A surface that mixes small hydrophobic patches with flexible, charged side chains poses a double problem: a binder must cover the nonpolar groups while compensating the charges that it strips of water. The largely helical site on this target, an Rrf2 family transcriptional regulator from Carboxylicivirga, presented such a surface to an antibody Fv.

Target sequence: MFPKKVHYGLRFLLTLSGVAEGSHLGVAEIAERENISVKFLEAIAVALRKNGLVDVRRGAGGGYSLSKSLKEITLFDVVLVLDEKIDKEIGTEGSNTERAVGRFLLSVRNDYGRLLRRTNLEKLRNYYADENERIMYYI

Starting design: VH: QVQLVQSGAEVKKPGASVKVSCKAFGYTFTSDVMHWVRQAPGQGLEWVGWIFIMIDNTNYAQKFQGRVTMTRDTSISTAYMELSRLRSDDTAVYYCARDLFVDGYYEGMAYWGQGTMVTVSS VL: DIQMTQSPSSVSASVGDRVTIACRASQSVNDFLNWYQQRPGKAPQLLIYAASSLHSGVPSRFSGSGSGTDFTLTINSLQPEDFATYYCQQDKRAPTTFGGGTKLEIK

Folding the sequences together gives this model.
């Protein structure tokens, strides 16, 4: 359902949310921590930046930071940037059957889009906090 | 040396489609973003869209949404732009342009193809 | 979308002159501002990236300055090959956008 680039993008954003305000993280540092190809994560980071989800600072001590809080970023925002299928054209022209199928599929895609828009990434942070509590409990 | 070689000029009728190719030489094709930029006769530069080659991720200018598809074939280091439902005002030179990715930044469109003239006439 | 406005739309100058070209963004693009030169019948060529950094092989008579919303390209001591059209481009946000261009003509 979600491609690897969406999965890695969410891990990238979550990692950025864990740094002190005003701080930045380099892609190579995050890639090593998360065991992701540096080149692949670099492409994801730039896509997110060009679409307004992260900011970058050039030079030494530079790197990436969130452009807004996880509460302000929806899962739809991330999927729209990293998964072209969500924005793919669905044909609604042709015979009566072709139009009916097109409208039916468009309705389902719109319902999916509404679900993604309701889901902000603060929910992801809550799952992460729950996992950290589990680890502490079992240690 | 870096070089981008585009397919030859095309003459099309309104309503047809065109697919322009851009073959890359002298660098690792997957490491960068490929832009497509057009220029109508006597006019300025107009961004059509891009493809992030590594992640197969595209973004199109709103006026082309639904009519343009950008793809790539990494086995032959080639990017493609297909524009459908052509109109006379799509007559332009179409450029592919390589945007270098360095340390989380792009250094601009440093390398350009020679351009492909697409003429749409009835 | 971030709109880029160039001024002037054209300028006439003589070899040896100093010329400045302005570019204004509708919102901050930080230093994600590039300058291109296009000679008639040719593809554009990158001159300056990151507002002020010269691309490899570009003569030192070209310089860029500014940040945020206001940017300037300066050409010191114009040469015959500098008579061309110049474009700015913001690269902070999709869609990336070009200015309308400035045509530099020989007086």

All structures and outcomes here were predicted by computer, and none was measured. Antibody residues carry the prefix HC (heavy chain) or LC (light chain), and unprefixed residues belong to the target. Numbering runs sequentially along each chain.

## Step 1: HC N57E

The first change, HC N57E, loosened the predicted hold on the target. In CDR-H2, HC Asn57 had hydrogen-bonded to Glu84 and the backbone of Val81. The variant could not be placed reliably, perhaps because glutamate cannot donate such bonds and would repel Glu84. The starting sequence remained the working design.

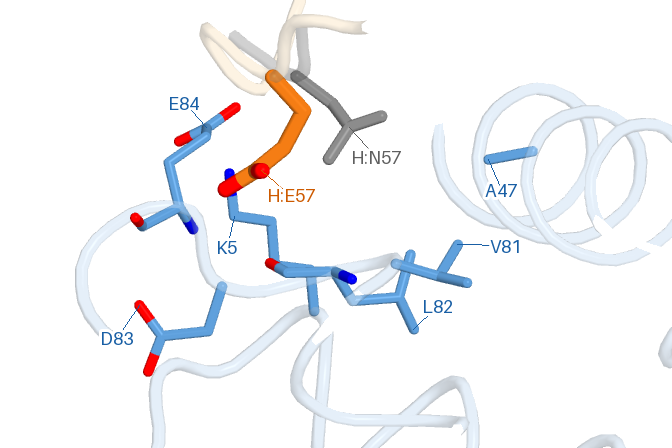
HC N57E overlaid on the earlier pose, with the old side chain gray, the new one orange, and target residues including Val81 and Glu84 blue. These views use one predicted model apiece and draw its polar contacts as dashes; the text counts only contacts that most of the models share.

## Step 2: LC A50H

Applied to this binder, LC A50H was predicted to be detrimental to binding. LC Ala50, in CDR-L2, had only grazed Arg58, and the variant gave no dependable structure. The larger ring may have crowded that arginine, and alanine was retained.

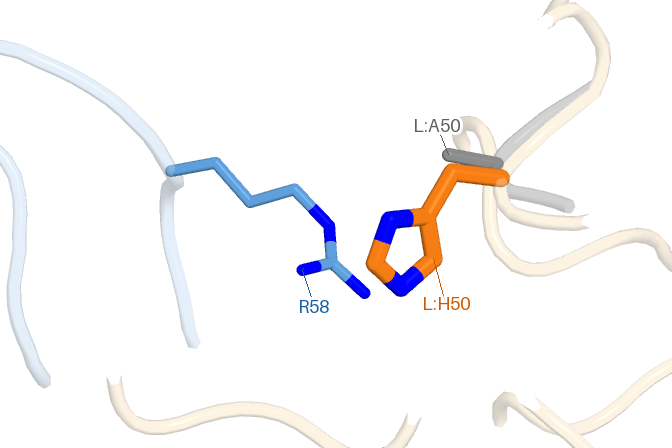
LC A50H beside Arg58.

## Step 3: HC M54Y

When HC M54Y was modeled, the complex was destabilized. HC Met54, in CDR-H2, had rested against Phe40, whereas the tyrosine variant had no clear binding mode. A rigid ring possibly fitted less well than the pliable methionine, which stayed.

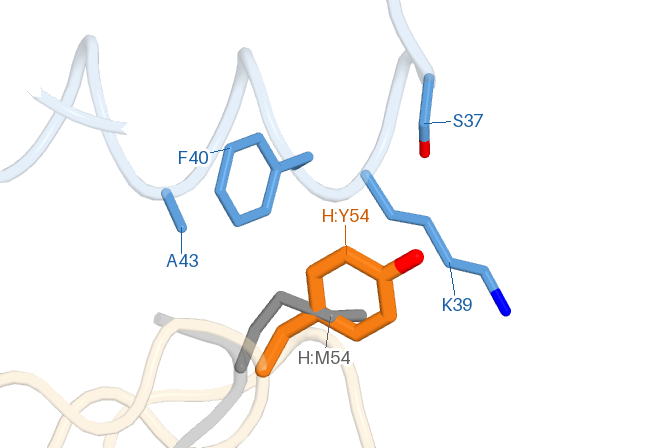
HC M54Y near Lys39, Phe40 and Ala43.

## Step 4: HC F52L

Predicted binding under HC F52L was improved. HC Phe52, in CDR-H2, had covered Ala43, Val46 and Ala47, and leucine kept contact with Val46 and Ala47. Elsewhere, HC Met54 reached Lys39, while HC Asn59 lost its hydrogen bond to Asn51. A smaller side chain may have let the loop settle more comfortably on the helix. The change entered the working design.

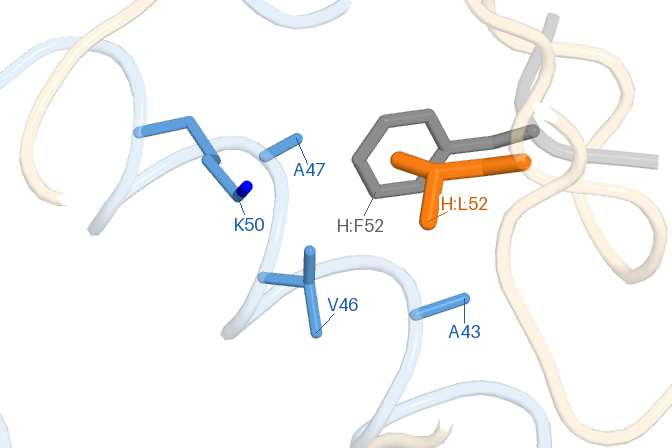
HC F52L with Ala43, Val46 and Ala47.

## Step 5: HC M54E

With HC M54E, the computed affinity fell. Glutamate touched Lys39, Phe40 and Ala43 just as methionine had, so the contacts alone did not explain the loss. Partly burying a charge beside Phe40 was a plausible cost, and methionine was kept.

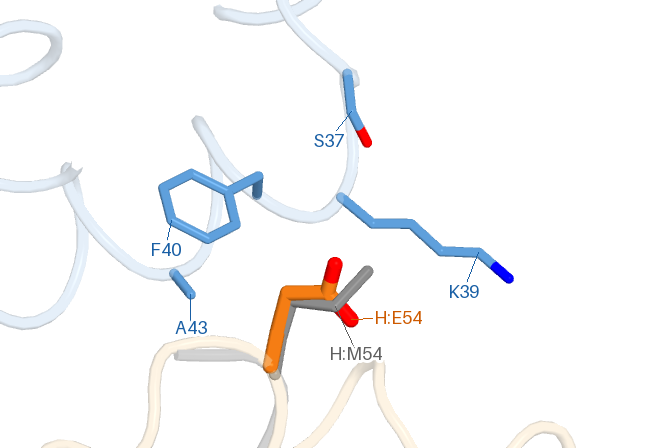
HC M54E alongside Lys39, Phe40 and Ala43.

## Step 6: LC T96E

The next change, LC T96E, tightened the predicted hold. LC Thr96, in CDR-L3, had made no lasting contact, but glutamate lay against Lys50 and formed a salt bridge with it. LC Asp91 gave up its own bridge to that lysine, and HC Phe101 lost contact with Val46. Meanwhile, HC Asn59 regained Asn51 and HC Glu107 paired with Arg58. The longer acid may have been a better-placed partner for Lys50, and it was carried forward.

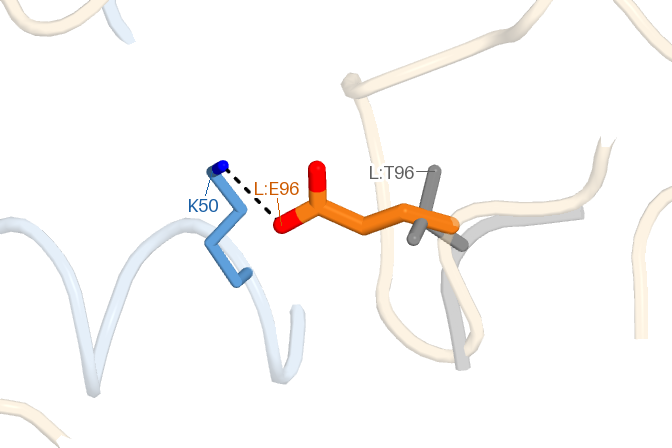
LC T96E next to Lys50.

## Step 7: HC F101K

HC F101K was predicted to be neutral for binding. In CDR-H3, the ring of HC Phe101 had leaned on Glu42, and lysine formed a salt bridge with the same residue. The ion pair apparently repaid the lost packing and no more, so the working design kept phenylalanine.

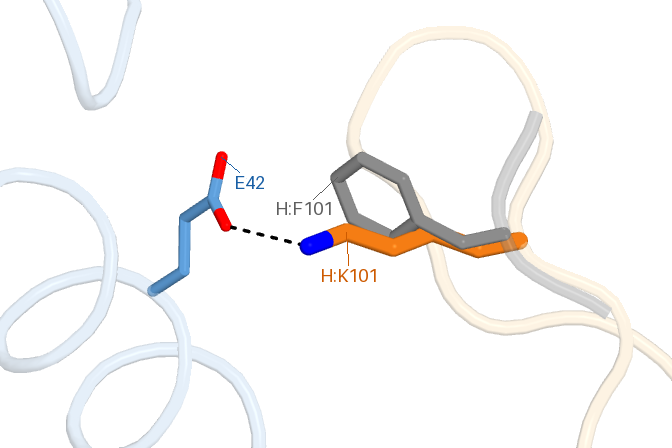
HC F101K beside Glu42.

## Step 8: LC D31G

Modeling LC D31G gave a less stable complex. LC Asp31, in CDR-L1, had formed a salt bridge with Arg58, which glycine scarcely reached. The missing charge probably accounted for the loss, although added loop flexibility could have contributed. Aspartate was retained.

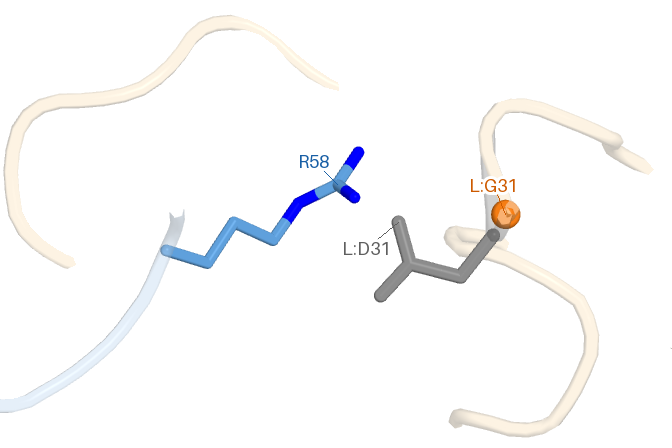
LC D31G near Arg58.

## Step 9: HC N57S and LC E96R

Under HC N57S with LC E96R, predicted binding was severely impaired. HC Asn57 had bonded to the Val81 backbone and LC Glu96 had paired with Lys50, but the variant yielded no trustworthy arrangement. Serine may have been too short, and arginine may have repelled Lys50. Their effects could not be separated, and both were dropped.

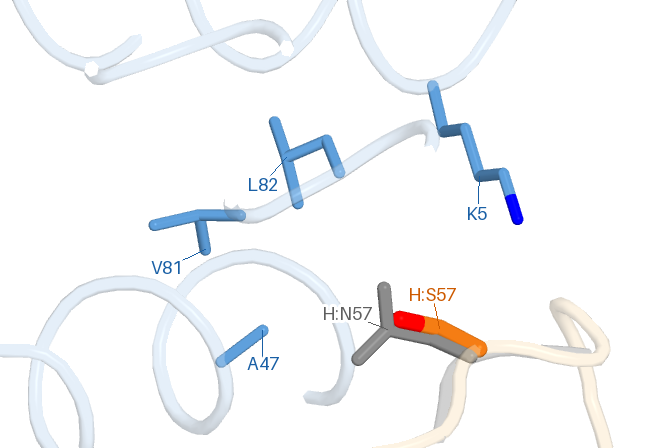
HC N57S superimposed on the earlier pose, near Lys5, Val81 and Leu82.

## Step 10: HC I55W and HC E107Q

With HC I55W and HC E107Q, the expected affinity fell sharply. HC Ile55, in CDR-H2, had nestled against Phe40, Ala43 and Ile44 while its backbone bonded to Lys5. HC Glu107, in CDR-H3, had paired with Arg58. The new geometry was uncertain, so tryptophan's bulk, the lost charge or both could have been responsible. Neither change was kept.

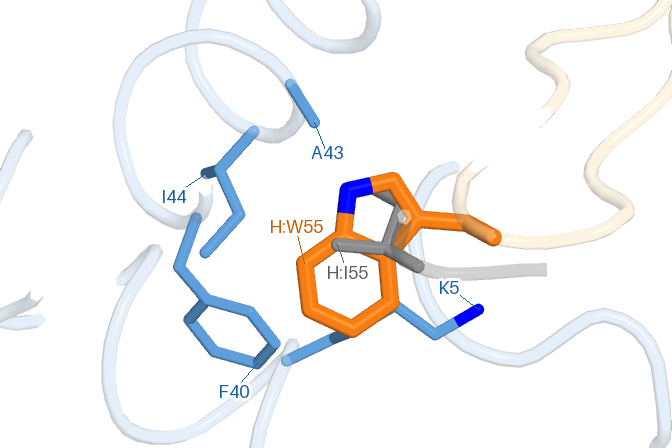
HC I55W among Lys5, Phe40, Ala43 and Ile44.

## Step 11: LC D91W

The change LC D91W left the predicted hold far looser. LC Asp91, in CDR-L3, had hydrogen-bonded to Arg49 through its backbone, and no reliable complex emerged for the variant. Since tryptophan has the same backbone groups, crowding or the loss of an acid near basic target residues seemed the likelier cause. Aspartate stayed.

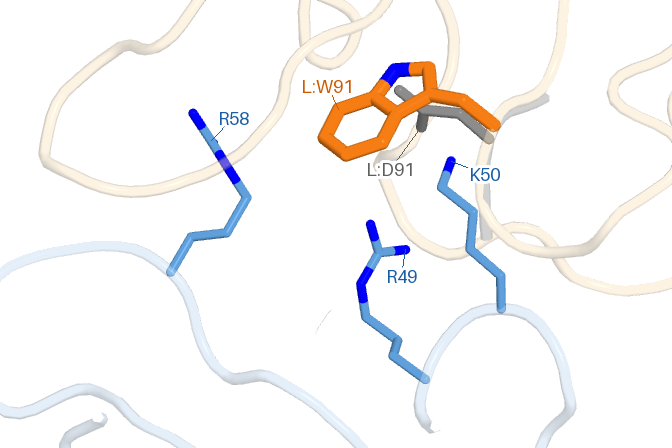
LC D91W with Arg49, Lys50 and Arg58.

## Step 12: HC N59R and HC Y105L

Applied together, HC N59R and HC Y105L were predicted to benefit binding. In CDR-H2, arginine preserved the hydrogen bond to Asn51. In CDR-H3, leucine still lay against Val56 and Arg58, but lacked tyrosine's contact with Tyr64 and its bond to the Gly63 backbone. LC Asp91 also lost its backbone bond to Arg49. These contacts did not explain the gain, and neither change could be credited alone. Both joined the working design.

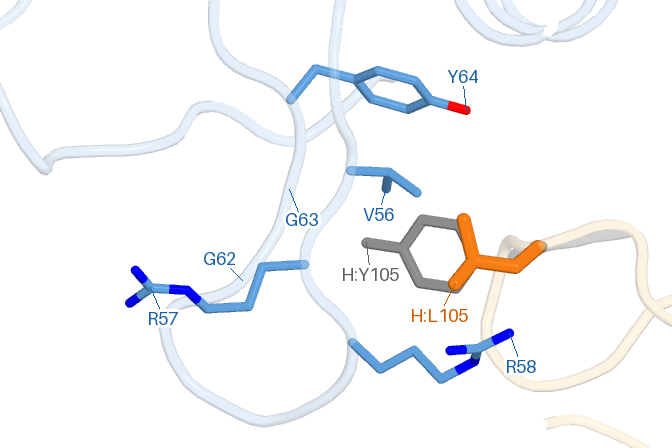
HC Y105L near Val56, Arg58, Gly63 and Tyr64.

## Step 13: HC N57D

When HC N57D was modeled, the complex was strongly destabilized. HC Asn57 had bonded to Glu84 and the Val81 backbone, while the variant's placement was unresolved. Aspartate is nearly the same size as asparagine, so this result, like step 1, suggested a need for a hydrogen-bond donor without negative charge. Asparagine was retained.

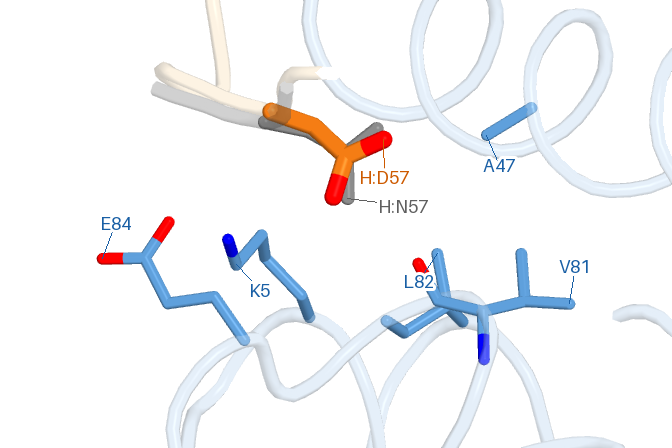
HC N57D beside Val81, Leu82 and Glu84.

## Step 14: HC D99Y and HC E107R

Computed binding under HC D99Y with HC E107R was greatly impaired. In CDR-H3, HC Asp99 had lacked a steady partner in the working design, and tyrosine only brushed Arg49 and Lys50. HC Glu107 had formed a salt bridge with Arg58, whereas arginine made no persistent contact. HC Leu105 also lost Arg58, although HC Tyr106 gained contacts with Arg49, Arg58 and Tyr64. Removing acids near a basic surface probably outweighed those gains, but the share of each change was unknown. Both were discarded.

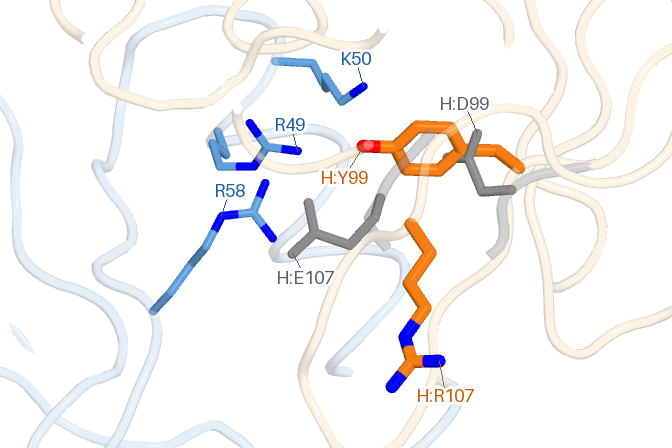
HC D99Y and HC E107R with Arg49, Lys50 and Arg58.

## Step 15: HC L52I

With HC L52I, the predicted affinity rose. Leucine had touched Val46 and Ala47, whereas isoleucine touched Ala43 and Ala47. HC Asp99 recovered a salt bridge with Lys50, and the backbone of HC Tyr106 bonded to Arg49. Because the two side chains are isomers, the gain probably reflected shape, with branching nearer the backbone suiting the small alanines. The change was kept.

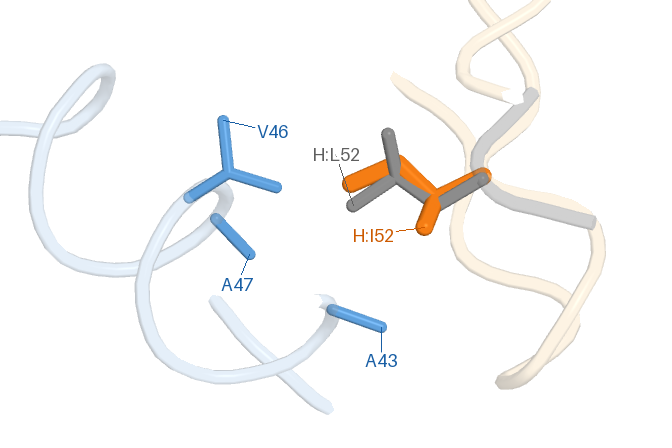
HC L52I against Ala43, Val46 and Ala47.

## What the site favored

The best design combined HC F52I, HC N59R, HC Y105L and LC T96E. Its interface was modeled with confidence, and its predicted binding was far better than that of the start.

Final design: VH: QVQLVQSGAEVKKPGASVKVSCKAFGYTFTSDVMHWVRQAPGQGLEWVGWIIIMIDNTRYAQKFQGRVTMTRDTSISTAYMELSRLRSDDTAVYYCARDLFVDGLYEGMAYWGQGTMVTVSS VL: DIQMTQSPSSVSASVGDRVTIACRASQSVNDFLNWYQQRPGKAPQLLIYAASSLHSGVPSRFSGSGSGTDFTLTINSLQPEDFATYYCQQDKRAPETFGGGTKLEIK

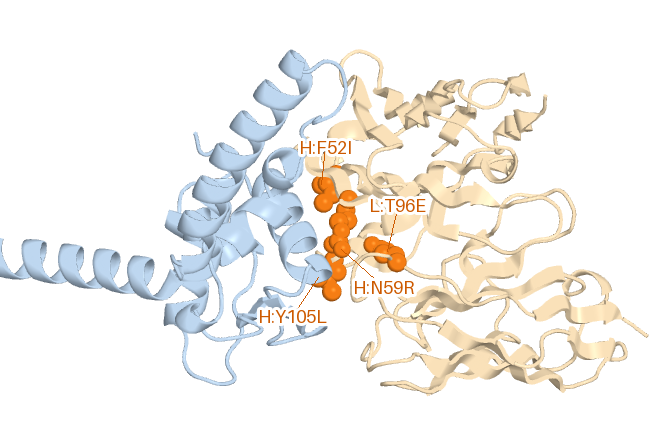
The whole final complex, with the target pale blue, the binder pale orange and side chains that differ from the start as orange spheres.

Against the helix from Phe40 to Ala47, the predictions favored nonaromatic hydrophobic side chains: HC Ile52, HC Met54 and, on less direct evidence, HC Ile55. Beside Val81 and Glu84, they favored the neutral amide of HC Asn57. The basic residues were best met by acids, with LC Glu96 and HC Asp99 at Lys50, and LC Asp31 and HC Glu107 at Arg58, although only the LC positions were tested singly. HC Arg59 and HC Leu105 were favored as a pair, and HC position 101 accepted either phenylalanine or lysine.

The predictions argued against acids at HC positions 54 and 57, against rings at HC position 54 and LC positions 50 and 91, and against removing or reversing the negative charges facing Lys50 and Arg58.